The starting design is a nanobody modelled against a GTP-binding protein from a Candidatus Lokiarchaeota archaeon. Its CDR2 rests against a target helix, while CDR1 and CDR3 reach over the adjoining strands.

The target sequence is: MEVETAVKTKKVSFIGTSGVGKTTLIKMLTNNVIPTEHQPTIALDFQNINFKDLQISMWELGGQEQFQFMWDDFIKGSSLICVVSDSTEKNVLETKKIISKYNNKRNQMIAIANKQDNKNKTLSPKEIQKSLGIETIGMVAIEKSNRRILLNLLEEKMRSL

The starting nanobody is: QVQLVESGGGLVQAGGTLKLSCAASGSISGIQRMAWYRQAPGKQRELVASIHSFGITNYADSVKGRFTISKDNAENTLYLRMNSLKPEDTAVYYCKAEEAIGDDFYEYWGQGTQVTVSS

Residues are numbered sequentially along each chain, without an antibody numbering scheme. Structures and outcomes are all computed, so every statement about binding is a prediction from a modelled interface.

In CDR1, Gln32 hydrogen-bonds to target Lys11 and the backbone of Asp73 and Lys76, and Arg33 lies against target Phe46. In CDR2, Phe54 covers the target helix at Phe69, Met70, Asp73 and Phe74. In CDR3, Phe105 meets target Thr9, Lys11 and Trp59. Each round mutates the nanobody and is compared with the best version so far, the working design.

The first round combines Ser53Leu and Asn58Lys in CDR2. The serine hydrogen-bonds to target Asp73, and the asparagine grazes Gln39, Pro40 and Leu44. The pair is predicted to stabilize the complex and is carried forward. Leu53 now lies on target Phe74, while Lys58 only brushes the target. Added hydrophobic contact may outweigh the lost hydrogen bond, though neither mutation is tested alone.

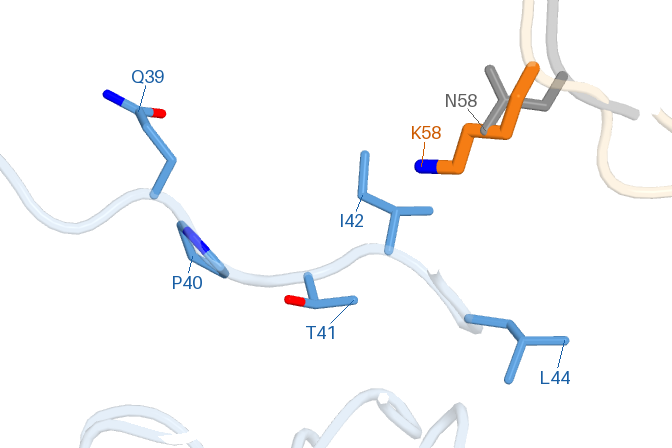
Asn58Lys near target Gln39, Ile42 and Leu44, with the old side chain gray, the new one orange and target residues blue. Each close-up shows one of several predicted models, with close polar atoms joined by dashes; the description keeps to bonds found in a majority of the models.

Round two makes Phe54Ile, on the target helix, and Tyr108Pro, at a CDR3 residue touching target Ala6. The variant is a far poorer predicted binder, has no reliable pose and is dropped. Isoleucine may cover less of the helix, and proline could distort the base of CDR3.

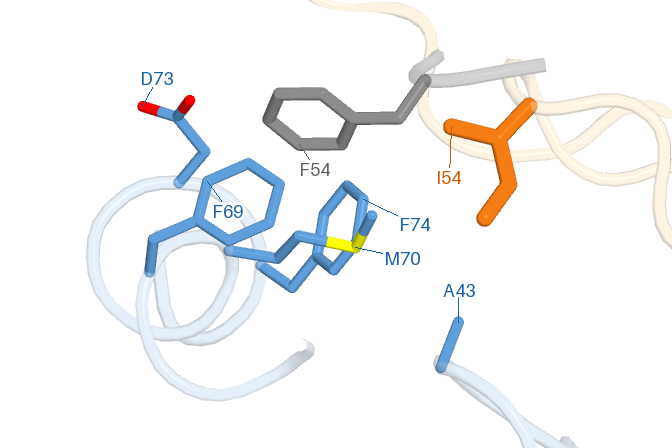
Phe54Ile beside target Phe69, Met70, Asp73 and Phe74.

Round three brings Arg33Ile, His52Tyr and Gly102Asn. The arginine contacts target Phe46, the histidine meets Leu44, Met70 and Phe74, and the glycine skims Gly77. The predicted effect is strongly negative, so none is kept. With no trustworthy placement of the nanobody, contacts cannot identify the cause.

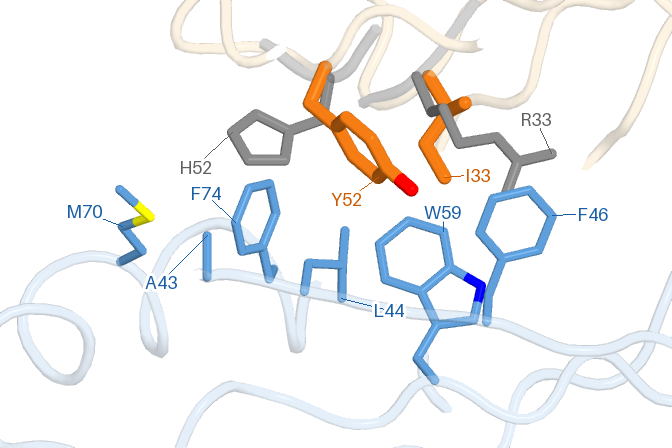
His52Tyr and Arg33Ile near target Leu44, Phe46 and Phe74.

Gln32Trp, Gly102Glu and Tyr106Phe follow. The glutamine makes its hydrogen bonds while touching target Trp59 and Phe74, the glycine lies near Gly77, and the tyrosine rests on Lys8. By the model, this variant is much less likely to bind, and it is discarded without a settled pose. Bulky tryptophan probably cannot reproduce glutamine's polar network.

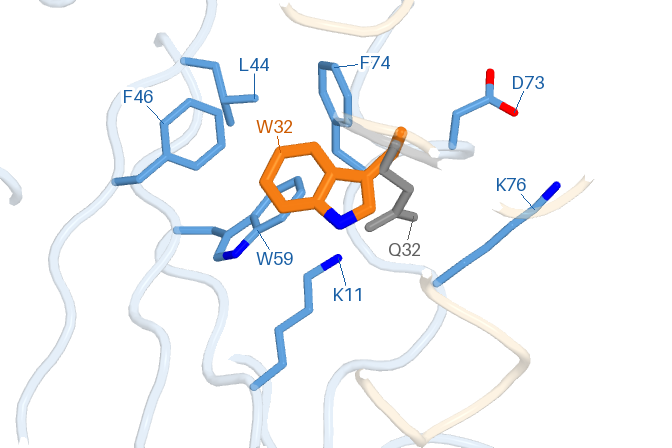
Gln32Trp near target Lys11, Asp73 and Lys76, with the variant overlaid on the earlier pose.

In round five, Arg33Tyr and His52Pro alter the contacts with target Phe46 and with Leu44, Met70 and Phe74, while Lys96Ala removes a faint contact with Asn48. The set is predicted to destabilize the complex severely and is rejected. Its placement is uncertain, but proline may both reshape CDR2 and forfeit the histidine's packing.

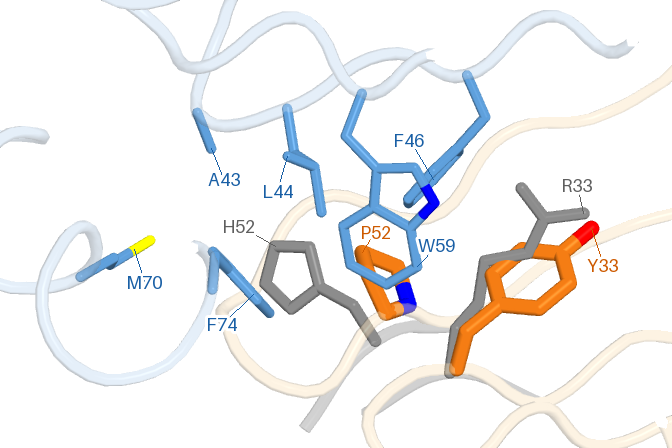
His52Pro and Arg33Tyr near target Leu44 and Phe46, overlaid on the earlier pose.

Round six pairs Arg33Thr, again over target Phe46, with Phe105Val, whose original ring contacts Thr9, Lys11, Ser57 and Trp59. A far poorer predicted binder results, with no dependable pose, and the working design stands. Both replacements are smaller and may leave the target's strands poorly covered.

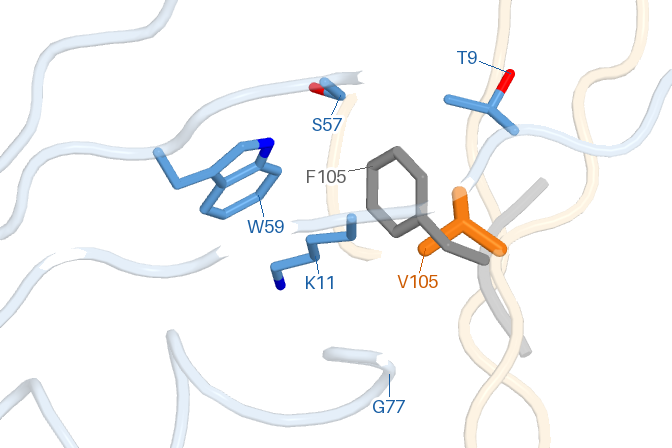
Phe105Val beside target Thr9, Lys11, Ser57 and Trp59.

Round seven combines His52Tyr, Ile101Val and Tyr106Phe. The histidine meets target Leu44, Met70 and Phe74, the isoleucine has no steady partner, and the tyrosine touches Lys8. The predicted effect is positive, and all three enter the working design. Tyr52 keeps target Leu44 and Phe74 and exchanges Met70 for Trp59, while Val101 and Phe106 make no lasting contact. The larger ring plausibly suits this aromatic patch, which suggests that the losses in rounds three and four arose from the accompanying mutations.

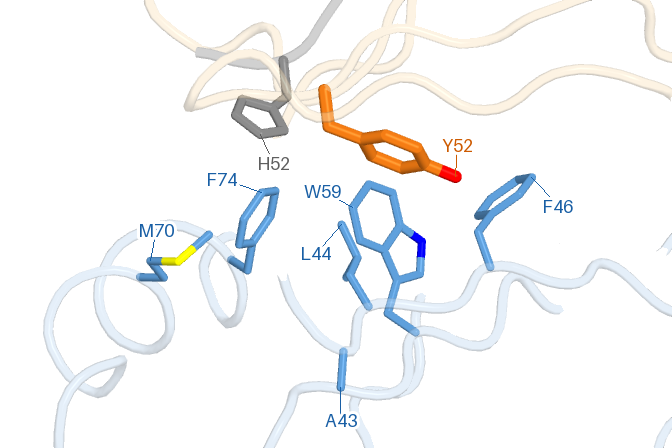
His52Tyr among target Leu44, Trp59, Met70 and Phe74.

Next, Phe54Ile on the target helix is paired with Tyr108Trp, at a position now lacking steady contact. The variant is less likely to bind, by the model, and is set aside. Trp108 reaches target Ala6, but Ile54 retains only Met70 and Phe74, losing Phe69 and Asp73. A branched side chain seems to span this helix less well than a flat ring.

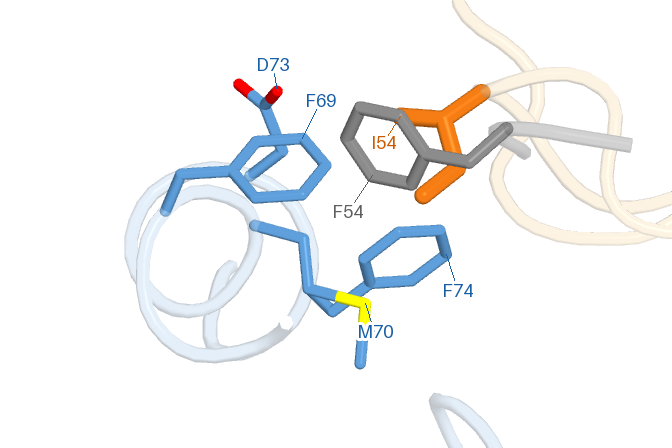
Phe54Ile against target Phe69, Met70, Asp73 and Phe74.

Round nine introduces Tyr52Ile, Leu53Ala and Asp104Asn. The tyrosine lies on target Leu44, Trp59 and Phe74, the leucine on Phe74, and the aspartate just reaches Gly77. These mutations are predicted to destabilize the complex and are not retained. Ile52 holds only target Leu44, Ala53 scarcely reaches Phe74, and Asn104 stays peripheral. A new salt bridge from Lys58 to target Asp45 apparently cannot offset the thinner packing.

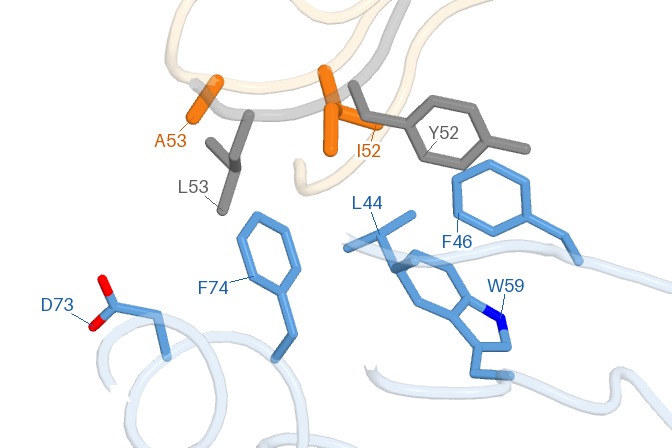
Tyr52Ile and Leu53Ala near target Leu44, Trp59 and Phe74.

Round ten makes Phe54Leu, Asp103Ser and Phe105Ser. The phenylalanines cover the target's helix and strands respectively, and the aspartate skirts its loop from Gly77 to Ser79. The predicted effect is sharply negative, and the variant is abandoned. No convincing pose emerges, perhaps because two broad aromatic contacts go at once.

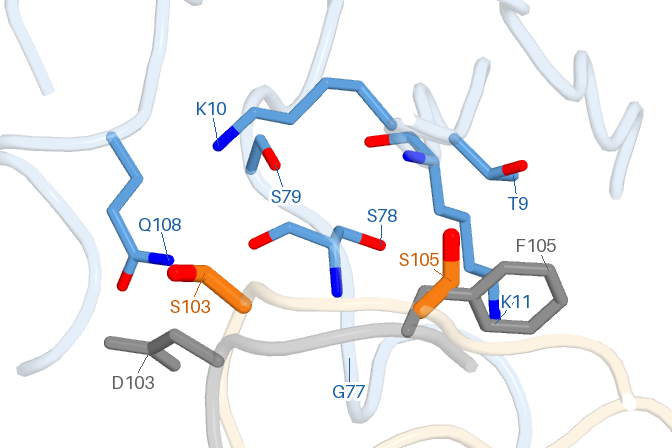
Phe105Ser and Asp103Ser near target Thr9, Lys11 and Gly77, overlaid on the earlier pose.

Gln32Leu, Leu53Val and Asp104His then replace the glutamine bonded to target Lys11, Asp73 and Lys76, the leucine on Phe74 and the aspartate near Gly77. The model finds binding much less likely and cannot place the variant reliably, so it is dropped. Leucine has no side-chain hydrogen-bonding groups, which again suggests that position 32 needs polarity.

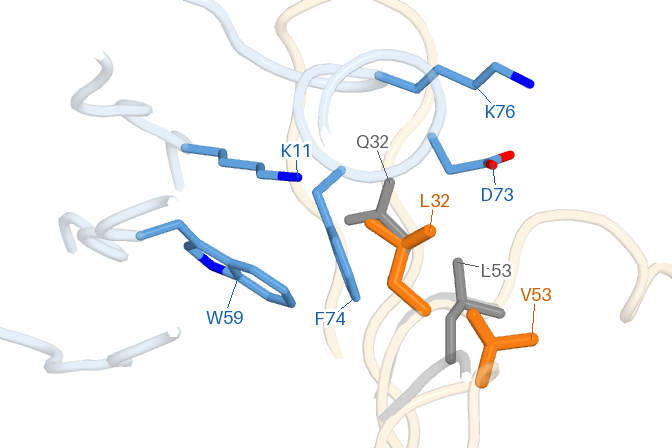
Gln32Leu and Leu53Val near target Lys11, Asp73 and Phe74, overlaid on the earlier pose.

Round twelve makes Ile56Lys, Lys58His and Phe105Trp. The isoleucine touches target Leu44 and Met70, the lysine now hydrogen-bonds to the Leu44 backbone, and the phenylalanine sits by Lys11 and Trp59. This is a much poorer predicted binder, uncertain in pose, and it is rejected. A charge beside hydrophobic residues, a lost hydrogen bond or an oversized ring could each contribute.

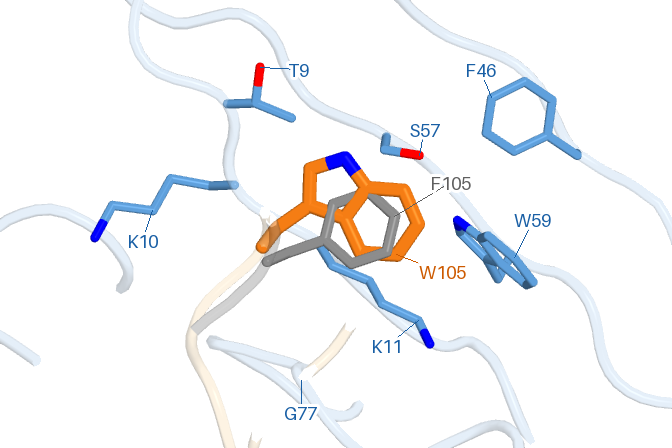
Phe105Trp near target Thr9, Lys11 and Trp59, overlaid on the earlier pose.

In round thirteen, Tyr52Ile at the target's aromatic patch accompanies Lys58Asn at its Leu44 backbone. The predicted effect is negative, leaving the working design unchanged. Ile52 touches target Leu44 and Phe74 but misses Trp59, and Asn58 has no steady contact. Both side chains appear too short to reach their predecessors' full set of partners.

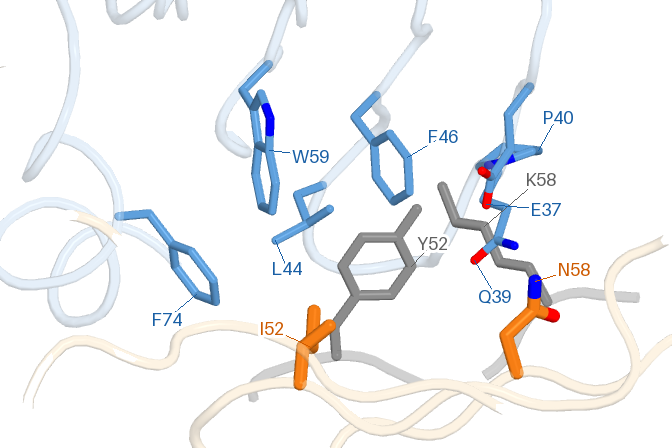
Tyr52Ile and Lys58Asn near target Leu44, Trp59 and Phe74.

Round fourteen combines Phe54His, Glu99Lys and Ala100Gly. The phenylalanine covers the target helix, the glutamate has no regular partner, and the alanine touches target Lys76. By the model, the variant is more likely to bind, and it becomes the working design. His54 keeps target Phe69 and Met70 and hydrogen-bonds to Asp73, so a polar ring may suit this partly acidic surface. Lys99 and Gly100 make little or no contact, but hydrogen bonds appear from the Gly102 backbone to target Asn107 and from Glu107 to target Thr9, in place of Gln55. A CDR3 adjustment may therefore share the credit.

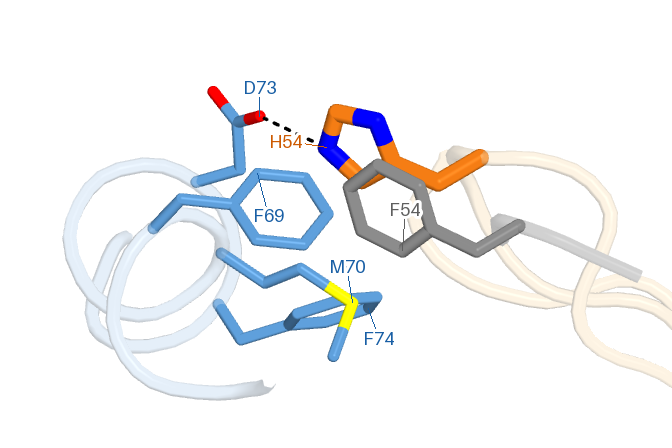
Phe54His beside target Phe69, Met70, Asp73 and Phe74.

Tyr52Trp and Leu53Tyr come next, changing the residues on target Leu44, Trp59 and Phe74 and on Asp73 and Phe74. They are predicted to destabilize the complex greatly and are discarded. No credible pose is found, possibly because two enlarged neighbours crowd the same patch.

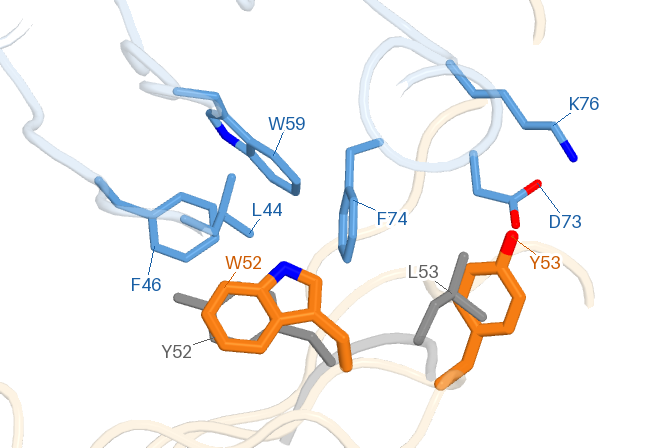
Tyr52Trp and Leu53Tyr near target Trp59, Asp73 and Phe74.

Round sixteen brings Leu53Lys, Gly102His and Asp104Ile. The leucine contacts target Asp73 and Phe74, the glycine's backbone bonds to Gly77 and Asn107, and the aspartate now forms a salt bridge with Lys8. The result is a better predicted binder and is adopted. Lys53 preserves the packing and adds a salt bridge to target Asp73, while His54 gains Phe74. His102 keeps both backbone bonds and also packs against and hydrogen-bonds to target Arg106. Together these gains probably outweigh the salt bridge that Ile104 gives up.

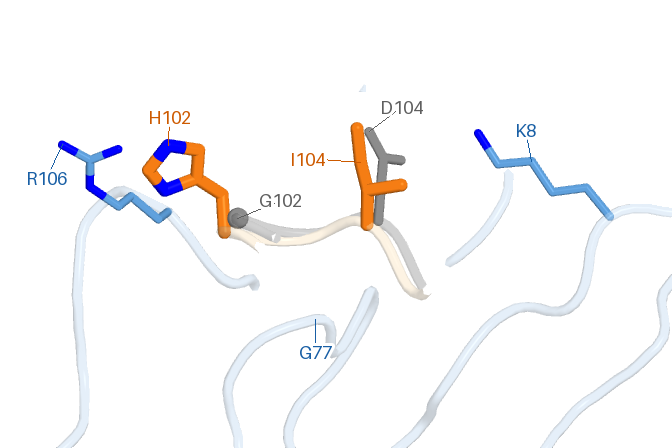
Gly102His and Asp104Ile near target Lys8, Gly77 and Arg106.

Round seventeen makes the reversions Lys53Leu, His54Phe and His102Gly, at the residues bonded to target Asp73 and Arg106. The predicted effect is heavily negative, and they are not kept. The nanobody shifts to another surface, with Phe54 against target Met139, Ile149 and Leu150 and Gly102 bonded to the Glu135 backbone. The lost polar contacts may have helped specify the site, although earlier designs occupied it without them.

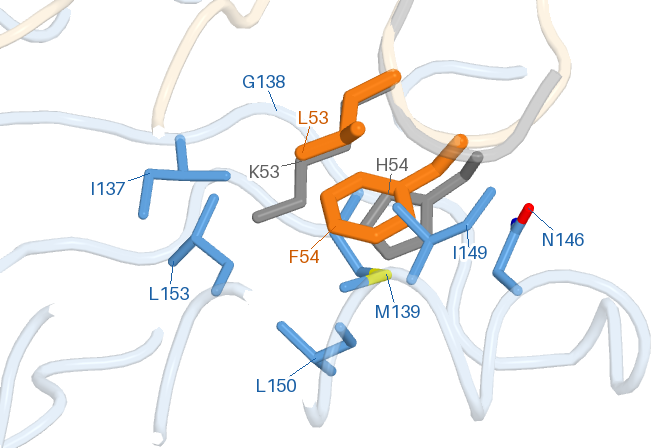
His54Phe and Lys53Leu near target Met139, Ile149 and Leu153, with the old binder overlaid on the new pose.

Round eighteen makes Arg33Asn, Gly100Ser and His102Gln. The arginine lies on target Phe46 and Trp59, the glycine grazes Lys76 and Gly77, and the histidine engages Gly77, Arg106 and Asn107. The variant is far less likely to bind, by the model, and is rejected. Ser100 gains a hydrogen bond to the target's Lys76 backbone, but Asn33 only brushes Trp59 and Gln102 keeps just the Gly77 bond. Lys53 also leaves target Phe74 and approaches the like-charged Lys76. These combined losses probably dominate.

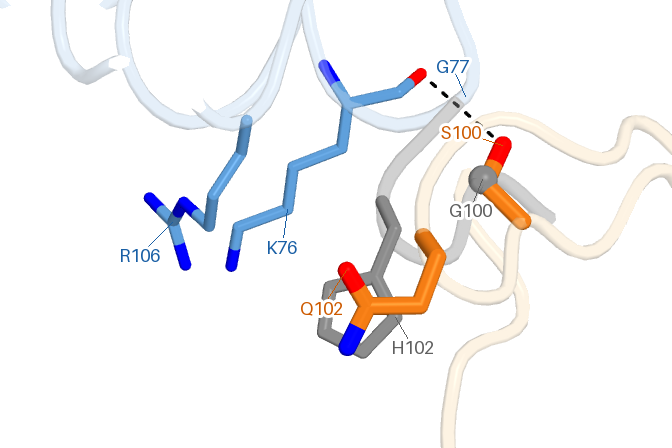
His102Gln and Gly100Ser near target Lys76, Gly77 and Arg106.

The best design overall comes from round sixteen and accumulates the mutations of rounds one, seven, fourteen and sixteen. It is a far better predicted binder than the start, with a confidently modelled interface.

Its sequence is: QVQLVESGGGLVQAGGTLKLSCAASGSISGIQRMAWYRQAPGKQRELVASIYKHGITKYADSVKGRFTISKDNAENTLYLRMNSLKPEDTAVYYCKAEKGVHDIFFEYWGQGTQVTVSS

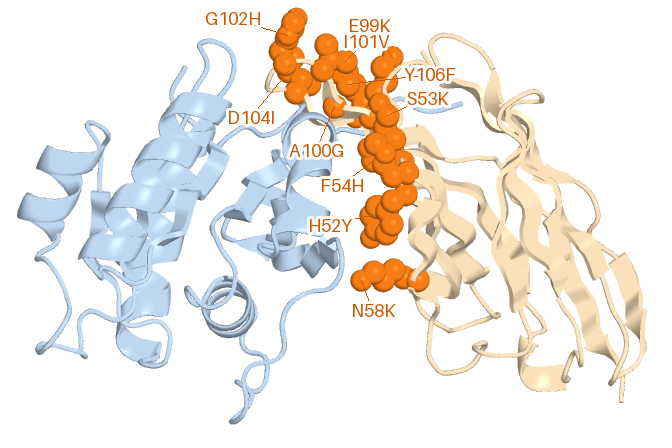
The whole final complex, with the target pale blue, the nanobody pale orange and side chains that differ from the start as orange spheres.

The predictions favor a binder that covers the target's hydrophobic patch at Leu44, Phe46, Trp59, Met70 and Phe74 while bonding to its polar rim. In CDR2, this means a tyrosine-sized ring at 52, a long cationic chain at 53 and a hydrogen-bonding ring at 54, the latter two meeting target Asp73. Hydrophobic Ile56 lies on target Met70, and Lys58 reaches the Leu44 backbone. In CDR1, the predictions favor polar Gln32 for target Lys11 and the nearby backbone, and the long Arg33 across Phe46 and Trp59. In CDR3, they favor His102 by target Arg106, Phe105 on Lys11 and Trp59, and Glu107 bonding to Thr9.

Every variant that replaces Gln32, Arg33 or Phe105 is a far poorer predicted binder. Aliphatic residues at 52 or 54, proline at 52 or 108, and simultaneous enlargement of 52 and 53 also appear best avoided. Because mutations always come in groups, these preferences remain inferences, firmest where several rounds agree.